The target, a bacterial BlaI/MecI/CopY family transcriptional regulator: MTFRIRPGKTGVALRLHDLEAEIMDVVWSRKLRRFAVSDVLAVLEKRREVAYTTVMTTVARLHDKGLLSRERDGKRYLYSACGDREEFLQSTAREVFESLGAPAGRESLALLVETVSSADTSTLDELEQLIQLRRKELGS

The starting binder, a nanobody: EVKLVESGGGLVQPGGSLRLSCAASGSNIRFALMGWYRQTPGKQRDLVADITSSGGADYGDSVKGRFTISRDNTKNTVYLQMNSLKPEDTAVYYCYGFTEEMRKYWGQGTQVTVSS

The two are predicted to dock like this:
Amino acid sequence: MTFRIRPGKTGVALRLHDLEAEIMDVVWSRKLRRFAVSDVLAVLEKRREVAYTTVMTTVARLHDKGLLSRERDGKRYLYSACGDREEFLQSTAREVFESLGAPAGRESLALLVETVSSADTSTLDELEQLIQLRRKELGS
Amino acid sequence: EVKLVESGGGLVQPGGSLRLSCAASGSNIRFALMGWYRQTPGKQRDLVADITSSGGADYGDSVKGRFTISRDNTKNTVYLQMNSLKPEDTAVYYCYGFTEEMRKYWGQGTQVTVSS
């Protein structure tokens, strides 16, 4: 899987350009399985005109990025998502944290803790529990 | 070319149920997005539900949880099961199709009236 983090973007847009993100939103929200390019095109055409070849090229690119798997169905491909939206966002979060590099300084860790707890202080309790579990896993 | 014919509309009391059918004739419908729109006088057609060829369904907010769209590709037919009907569901319901050839098709419409 090859992609770059896009500065100034959030969520899915951190790794996906506009049409790629729109297509994956359709795939995840409609829970498409073994779908053709035409299935995605039909949903997008409800919102705006989009060329078949543009959607086809973008779906192929999403496959090359590892977000879609495919199988041959005669003269065409059928696609499936390799994971759901939450799994993709979790994978993206892991790559962002890994891109901070080793060693992660105290300042970076403090920012992480502040960021994850900013909306709900009960997250600190959950984080502490996860830390204790991880210590047991490593310290045995 | 695809031709869409709706059936199953009519008059029903509030809280009742109806099942709309849309029979398609012509070719290539099995790979089409199929759906239902409804229209009240003076307003634009609103999405009720649609379903992709792979079975992915979407619903308008006002009908989610009460209506179910399904398709039977062997019969070339799309269904709309409408439960817990309300007076505000009164409208002309149109079958809609969007094919692989990027062609849009509409049925003639069937009237659904929910009234005591």

The site was a largely helical patch of the target. Its positively charged Arg30 and Lys46 formed salt bridges with the binder's Asp50, while its Asp39 hydrogen-bonded to the binder's Ser53, both partners coming from the CDR2 loop. The target's Ala42 lay against Leu33 of CDR1 and Phe98 of CDR3, and its Arg76 paired with Glu100 of CDR3.

All structures, and all gains or losses in binding, were computed rather than measured. Numbering runs sequentially along each chain and follows no antibody scheme. Mutations always refer to the binder.

## Candidate 1: positions 57 and 99

When Ala57→Thr and Thr99→Ser were introduced into the starting design, predicted binding improved greatly. Position 57, in CDR2, only grazed the target's Arg30 before and after, and position 99, in CDR3, had no lasting contact in either form. Elsewhere, the binder's Asp58 gained a salt bridge to the target's Arg30, and its Ala32 settled against the target's Ser38. The benefit may therefore have been indirect, through loop shape, though neither mutation could be credited alone. Both were carried forward.

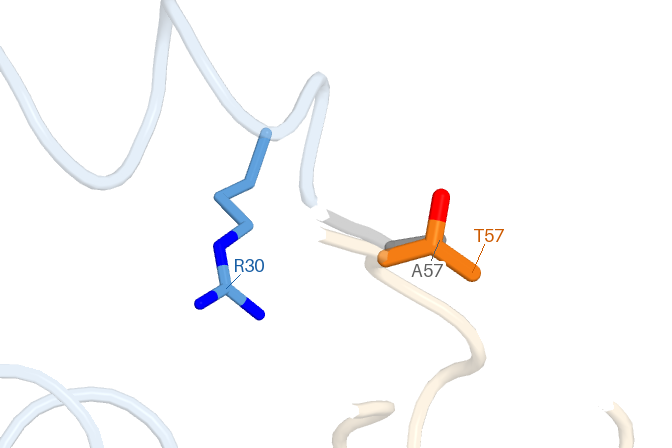
Ala57→Thr beside the target's Arg30, with the old side chain gray, the new one orange and target residues blue. Dashes in these pictures mark polar contacts in a single prediction; the text goes by what most predictions agree on, which may be fewer bonds.

## Candidate 2: positions 56 and 58

With Gly56→Arg and Asp58→Val, the binder was expected to grip far more loosely than the best design so far. Gly56 had made a backbone hydrogen bond to the target's Arg30, and Asp58 had paired with the target's Arg30 and Lys46. No reliable complex emerged, so the new contacts were unknown. Removing a negative charge and adding a positive one plausibly suited this basic patch poorly.

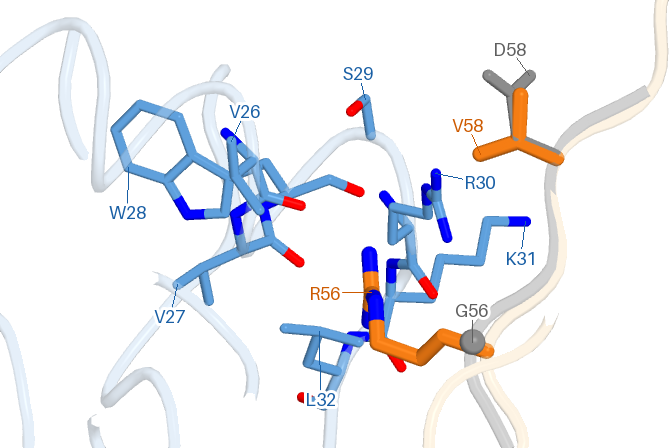
Gly56→Arg and Asp58→Val, overlaid on the earlier pose near the target's Arg30, Lys31 and Leu32.

## Candidate 3: positions 50 and 54

Asp50→Leu with Ser54→Arg read as a large loss in predicted affinity, and the binder could not be placed with confidence. Leucine could not replace the salt bridges from Asp50 to the target's Arg30 and Lys46. Ser54 had lightly touched the target loop containing Arg33 and Arg34, where another arginine may have been repelled.

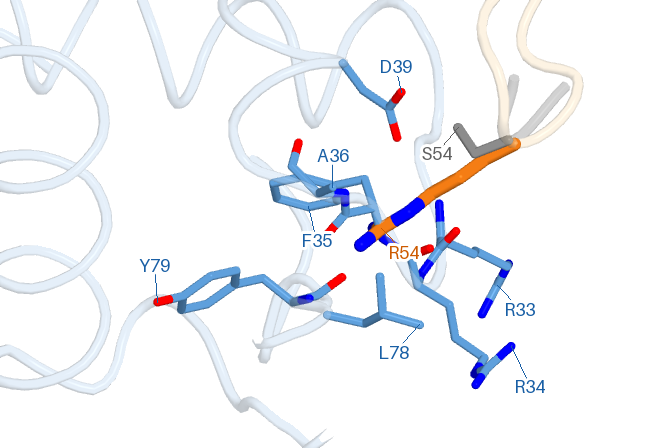
Ser54→Arg, overlaid on the earlier pose near the target's Arg33, Arg34, Phe35 and Asp39.

## Candidate 4: positions 33 and 58

When Leu33→Val and Asp58→Leu entered the best design so far, predicted binding fell sharply, leaving no dependable pose. Leu33 had rested on the target's Ala42, which the shorter valine may have struggled to reach. Leucine at 58 again removed the charge that had paired with the target's Arg30 and Lys46.

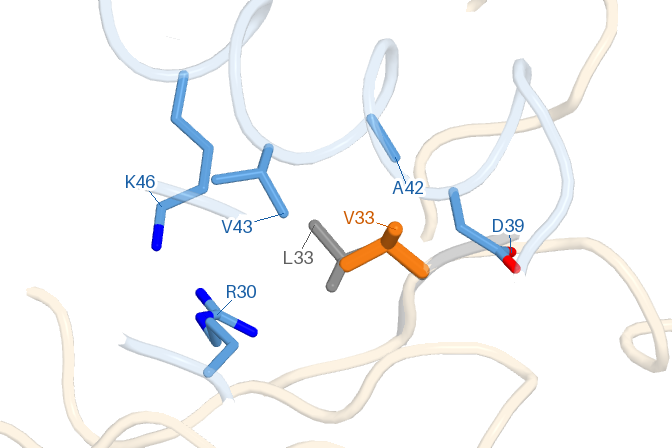
Leu33→Val, overlaid on the earlier pose near the target's Ala42, Val43 and Lys46.

## Candidate 5: positions 33 and 58

Once Leu33→Phe and Asp58→Asn were made, the modelled grip was looser than that of the best design so far. Phe33 kept the contact with the target's Ala42 and added Val43. Asn58 still lay against the target's Arg30 but, being neutral, formed no salt bridges.

The binder also lost the Gly56 hydrogen bond and the Glu100 salt bridge. New links, including one from its own Arg30 to the target's Asp73 and one from its Tyr37 to the target's Lys46, apparently did not compensate.

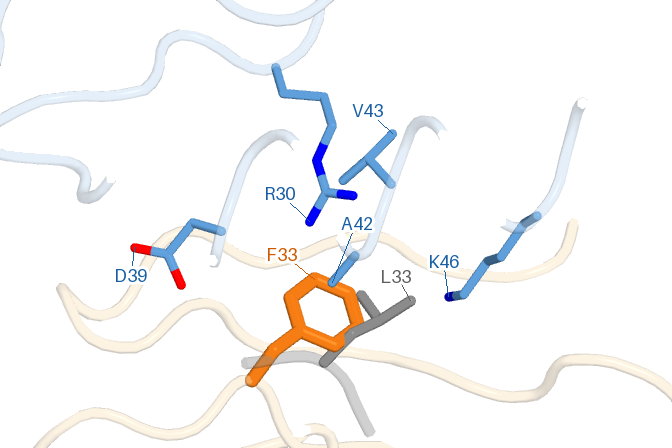
Leu33→Phe beside the target's Ala42, Val43 and Lys46.

## Candidate 6: positions 52 and 98

The verdict on Thr52→Ile with Phe98→Trp was a steep drop in predicted affinity. Thr52 had brushed the target's Arg30, Leu32, Asp39 and Val43, while Phe98 had covered the target's Leu41, Ala42 and Glu45. Both replacements were larger, and isoleucine lacked threonine's hydroxyl. Crowding was a possible cause, but there was no trustworthy pose to confirm it.

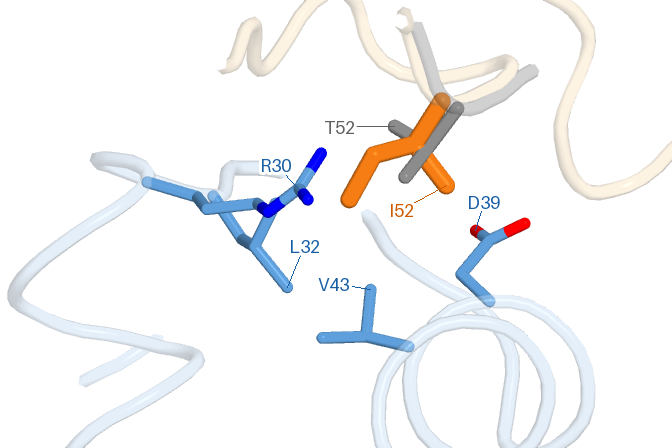
Thr52→Ile with the target's Arg30, Leu32, Asp39 and Val43.

## Candidate 7: positions 98 and 104

When Phe98→Trp was introduced alongside Lys104→Ala, computed binding declined greatly, again without a credible complex. Alanine could not maintain the salt bridge between Lys104 and the target's Glu45. The recurrence of tryptophan suggested that its double ring fitted poorly against the helix around the target's Ala42, although it was not tested alone.

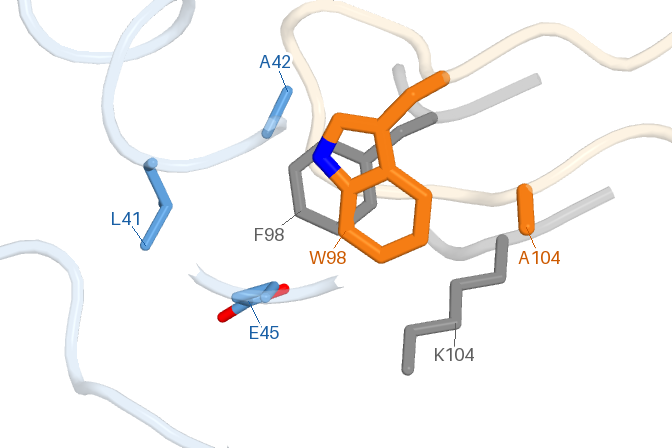
Phe98→Trp and Lys104→Ala with the target's Leu41, Ala42 and Glu45.

## Candidate 8: positions 52 and 56

With Thr52→Val and Gly56→Gln, the binder was predicted to hold less tightly than the best design so far. Valine, similar in size to threonine, kept the same light contacts. Gln56 preserved the backbone hydrogen bond to the target's Arg30 and reached the target's Lys31 and Leu32. However, the binder's Asp58 lost its salt bridges and its Ala32 left the target's Ser38. These losses may have outweighed the additions, which included a backbone hydrogen bond from Ser53 to the target's Asp39.

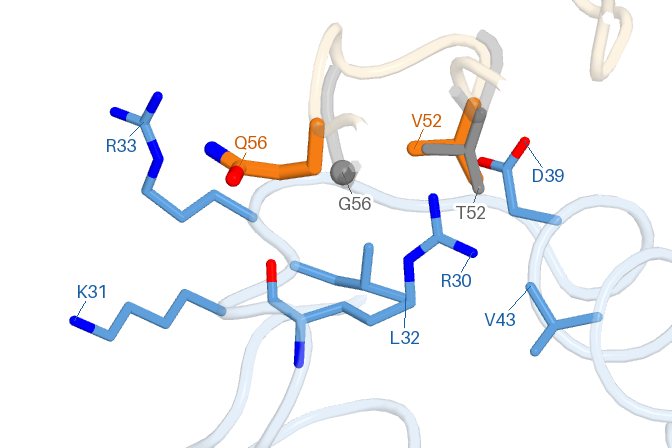
Thr52→Val and Gly56→Gln near the target's Arg30, Lys31, Leu32 and Asp39.

## Candidate 9: positions 98 and 104

Phe98→Ile with Lys104→Arg read as a gain in predicted affinity. Ile98 retained only Ala42 of the target residues that phenylalanine had covered. Arg104 hydrogen-bonded to the backbone of the target's Glu45, replacing the lysine's salt bridge.

Meanwhile, the binder's Met102 gave up the target's Tyr52 and spread across Ser38, Ala42 and Glu45. The smaller residue at 98 may have made room for this flexible neighbor, although the two mutations were not separated. Asp58 lost its link to the target's Lys46, yet the candidate became the best design so far, and both mutations were kept.

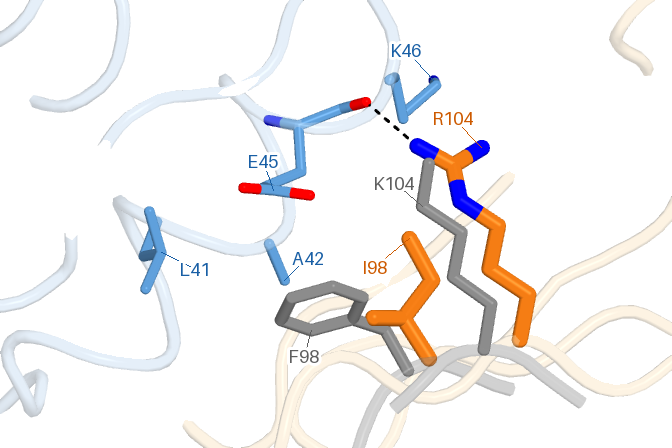
Phe98→Ile and Lys104→Arg beside the target's Leu41, Ala42, Glu45 and Lys46.

## Candidate 10: positions 32 and 33

When Ala32→Tyr and Leu33→Tyr were introduced, predicted binding weakened severely, and the binder's placement became uncertain. Ala32 had sat against the target's Ser38, and Leu33 against its Ala42 and Lys46. Adjacent aromatic rings were probably too bulky where CDR1 approached the helix so closely.

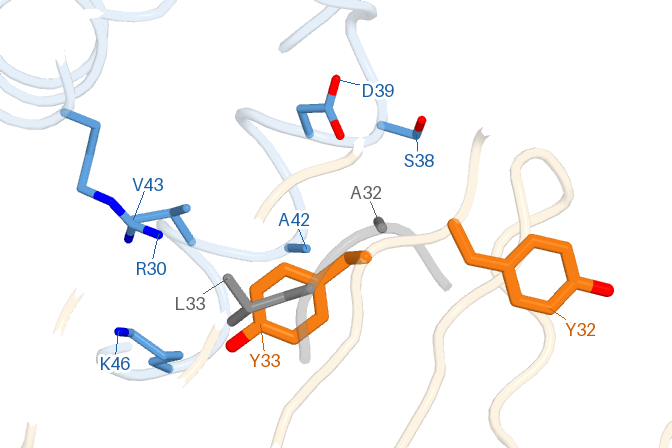
Ala32→Tyr and Leu33→Tyr with the target's Ser38, Ala42 and Lys46.

## Candidate 11: positions 50 and 98

Once Asp50→Glu and Ile98→Trp were made, the expected grip was much looser than that of the best design so far, with no convincing pose. Glutamate kept the charge that had engaged the target's Arg30 and Lys46, but on a longer side chain. Since tryptophan at 98, facing the target's Ala42, had already accompanied large predicted losses, this result said little about glutamate itself.

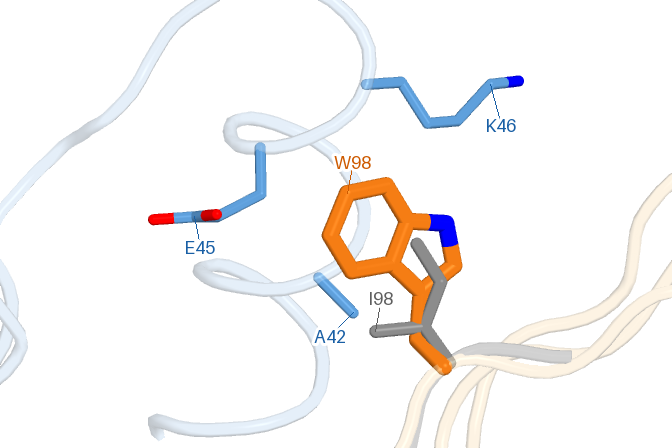
Ile98→Trp, overlaid on the earlier pose near the target's Ala42, Glu45 and Lys46.

## Candidate 12: positions 32 and 98

Ala32→Gly with Ile98→Val amounted to a large loss in computed affinity. Gly32 no longer rested on the target's Ser38 and only skimmed Asp39 and Ala42, while Val98 still met Ala42. The binder's Thr52 lost its packing against the target's Asp39, though Arg104 gained a salt bridge to the target's Glu45. Trimming both side chains may have loosened the fit, and glycine may have made CDR1 more flexible, but the contacts hardly explained so large a drop.

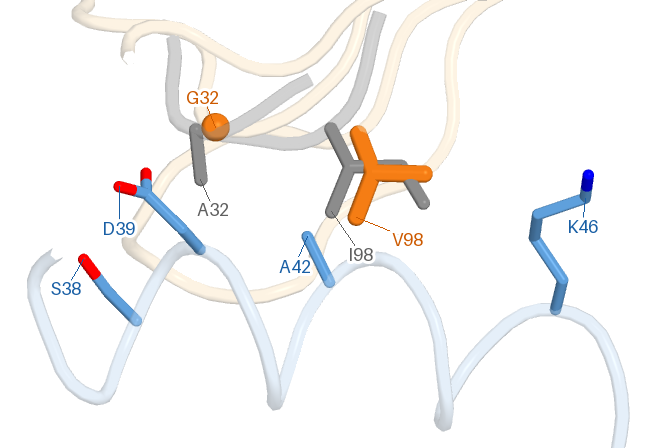
Ala32→Gly and Ile98→Val beside the target's Ser38, Asp39 and Ala42.

## Candidate 13: positions 54 and 58

When Ser54→Ile and Asp58→Gly entered the best design so far, modelled binding declined. Ile54 lay against the target's Leu32, Phe35 and Asp39, but could not make serine's hydrogen bond to Asp39. The binder's Ser53 lost its bond to that residue too, and Ala32 and Thr52 lost packing. Gly58 surrendered the salt bridge to the target's Arg30. Extra hydrophobic contact and a new salt bridge from Arg104 to the target's Glu45 seemed insufficient to repay these losses.

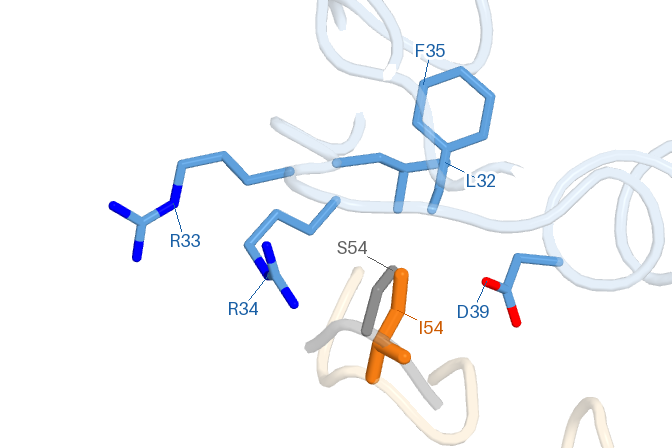
Ser54→Ile beside the target's Leu32, Phe35 and Asp39.

## Candidate 14: positions 52 and 56

With Thr52→Tyr and Gly56→Asp, the binder was predicted to hold far more weakly than the best design so far, and no reliable pose was found. Thr52 had fitted against the target's Leu32 and Asp39, where tyrosine may have lacked room. An aspartate near the target's Arg30 looked attractive by charge, but Gly56 had bound it through the backbone, possibly in a conformation that suited glycine best.

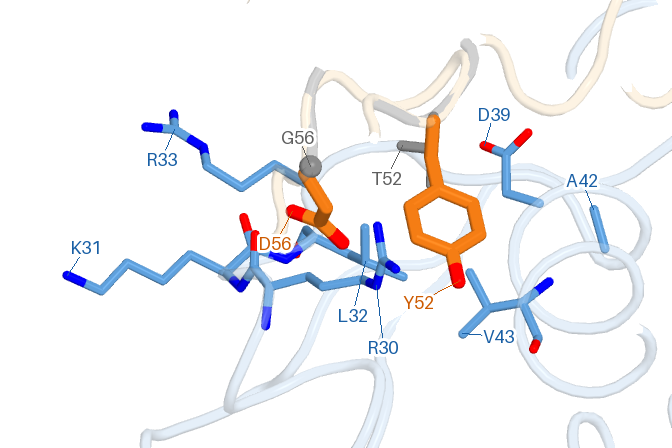
Thr52→Tyr and Gly56→Asp, overlaid on the earlier pose near the target's Arg30, Leu32 and Asp39.

## Candidate 15: positions 33 and 50

The reading for Leu33→Met with Asp50→Arg was a heavy loss in predicted affinity, without a dependable complex. Methionine offered a flexible but still hydrophobic replacement for leucine against the target's Ala42 and Lys46. Arginine at 50 reversed the charge facing the target's Arg30 and Lys46, making repulsion the likelier explanation.

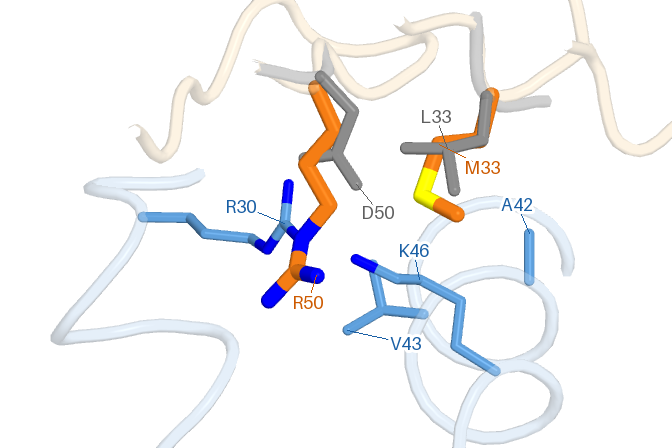
Leu33→Met and Asp50→Arg, overlaid on the earlier pose near the target's Arg30, Ala42 and Lys46.

## What the target wanted

The best design overall was candidate 9, carrying Ala57→Thr, Phe98→Ile, Thr99→Ser and Lys104→Arg. It had a confidently modelled interface and was predicted to bind far better than the starting design.

Its sequence: EVKLVESGGGLVQPGGSLRLSCAASGSNIRFALMGWYRQTPGKQRDLVADITSSGGTDYGDSVKGRFTISRDNTKNTVYLQMNSLKPEDTAVYYCYGISEEMRRYWGQGTQVTVSS

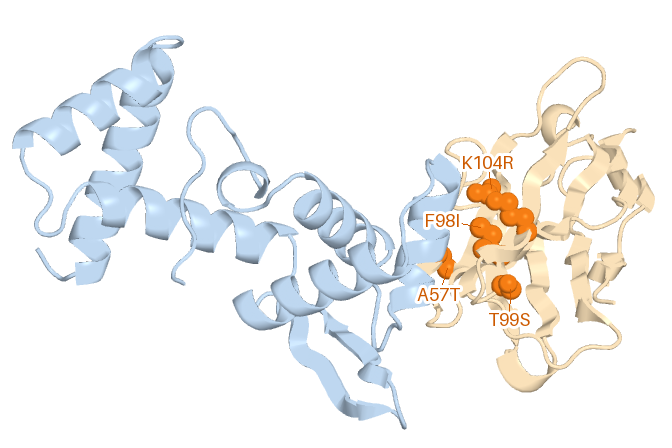
The final complex, with the target pale blue, the binder pale orange and side chains that differ from the start shown as orange spheres.

Because mutations came in pairs, the preferences of individual positions remained inferences. In CDR2, the predictions favored aspartates at 50 and 58, facing the target's basic patch of Arg30 and Lys46. They also favored small residues between them: Thr52 against the target's Leu32 and Asp39, Ser53 and Ser54 hydrogen-bonding to Asp39, and Gly56 bonding through its backbone to Arg30.

Along the target's helix from Ser38 to Lys46, the predictions favored closely fitted nonpolar side chains, namely Ala32, Leu33, Ile98 and Met102. The binder's Glu100 paired with the target's Arg76, and its Arg104 bonded to the backbone of the target's Glu45.

The predictions argued against removing either aspartate, adding positive charge to CDR2, placing tryptophan at 98 or tyrosine at 32, 33 or 52, and shrinking positions 32 and 98 together. They favored complementary charge and a snug fit over added bulk.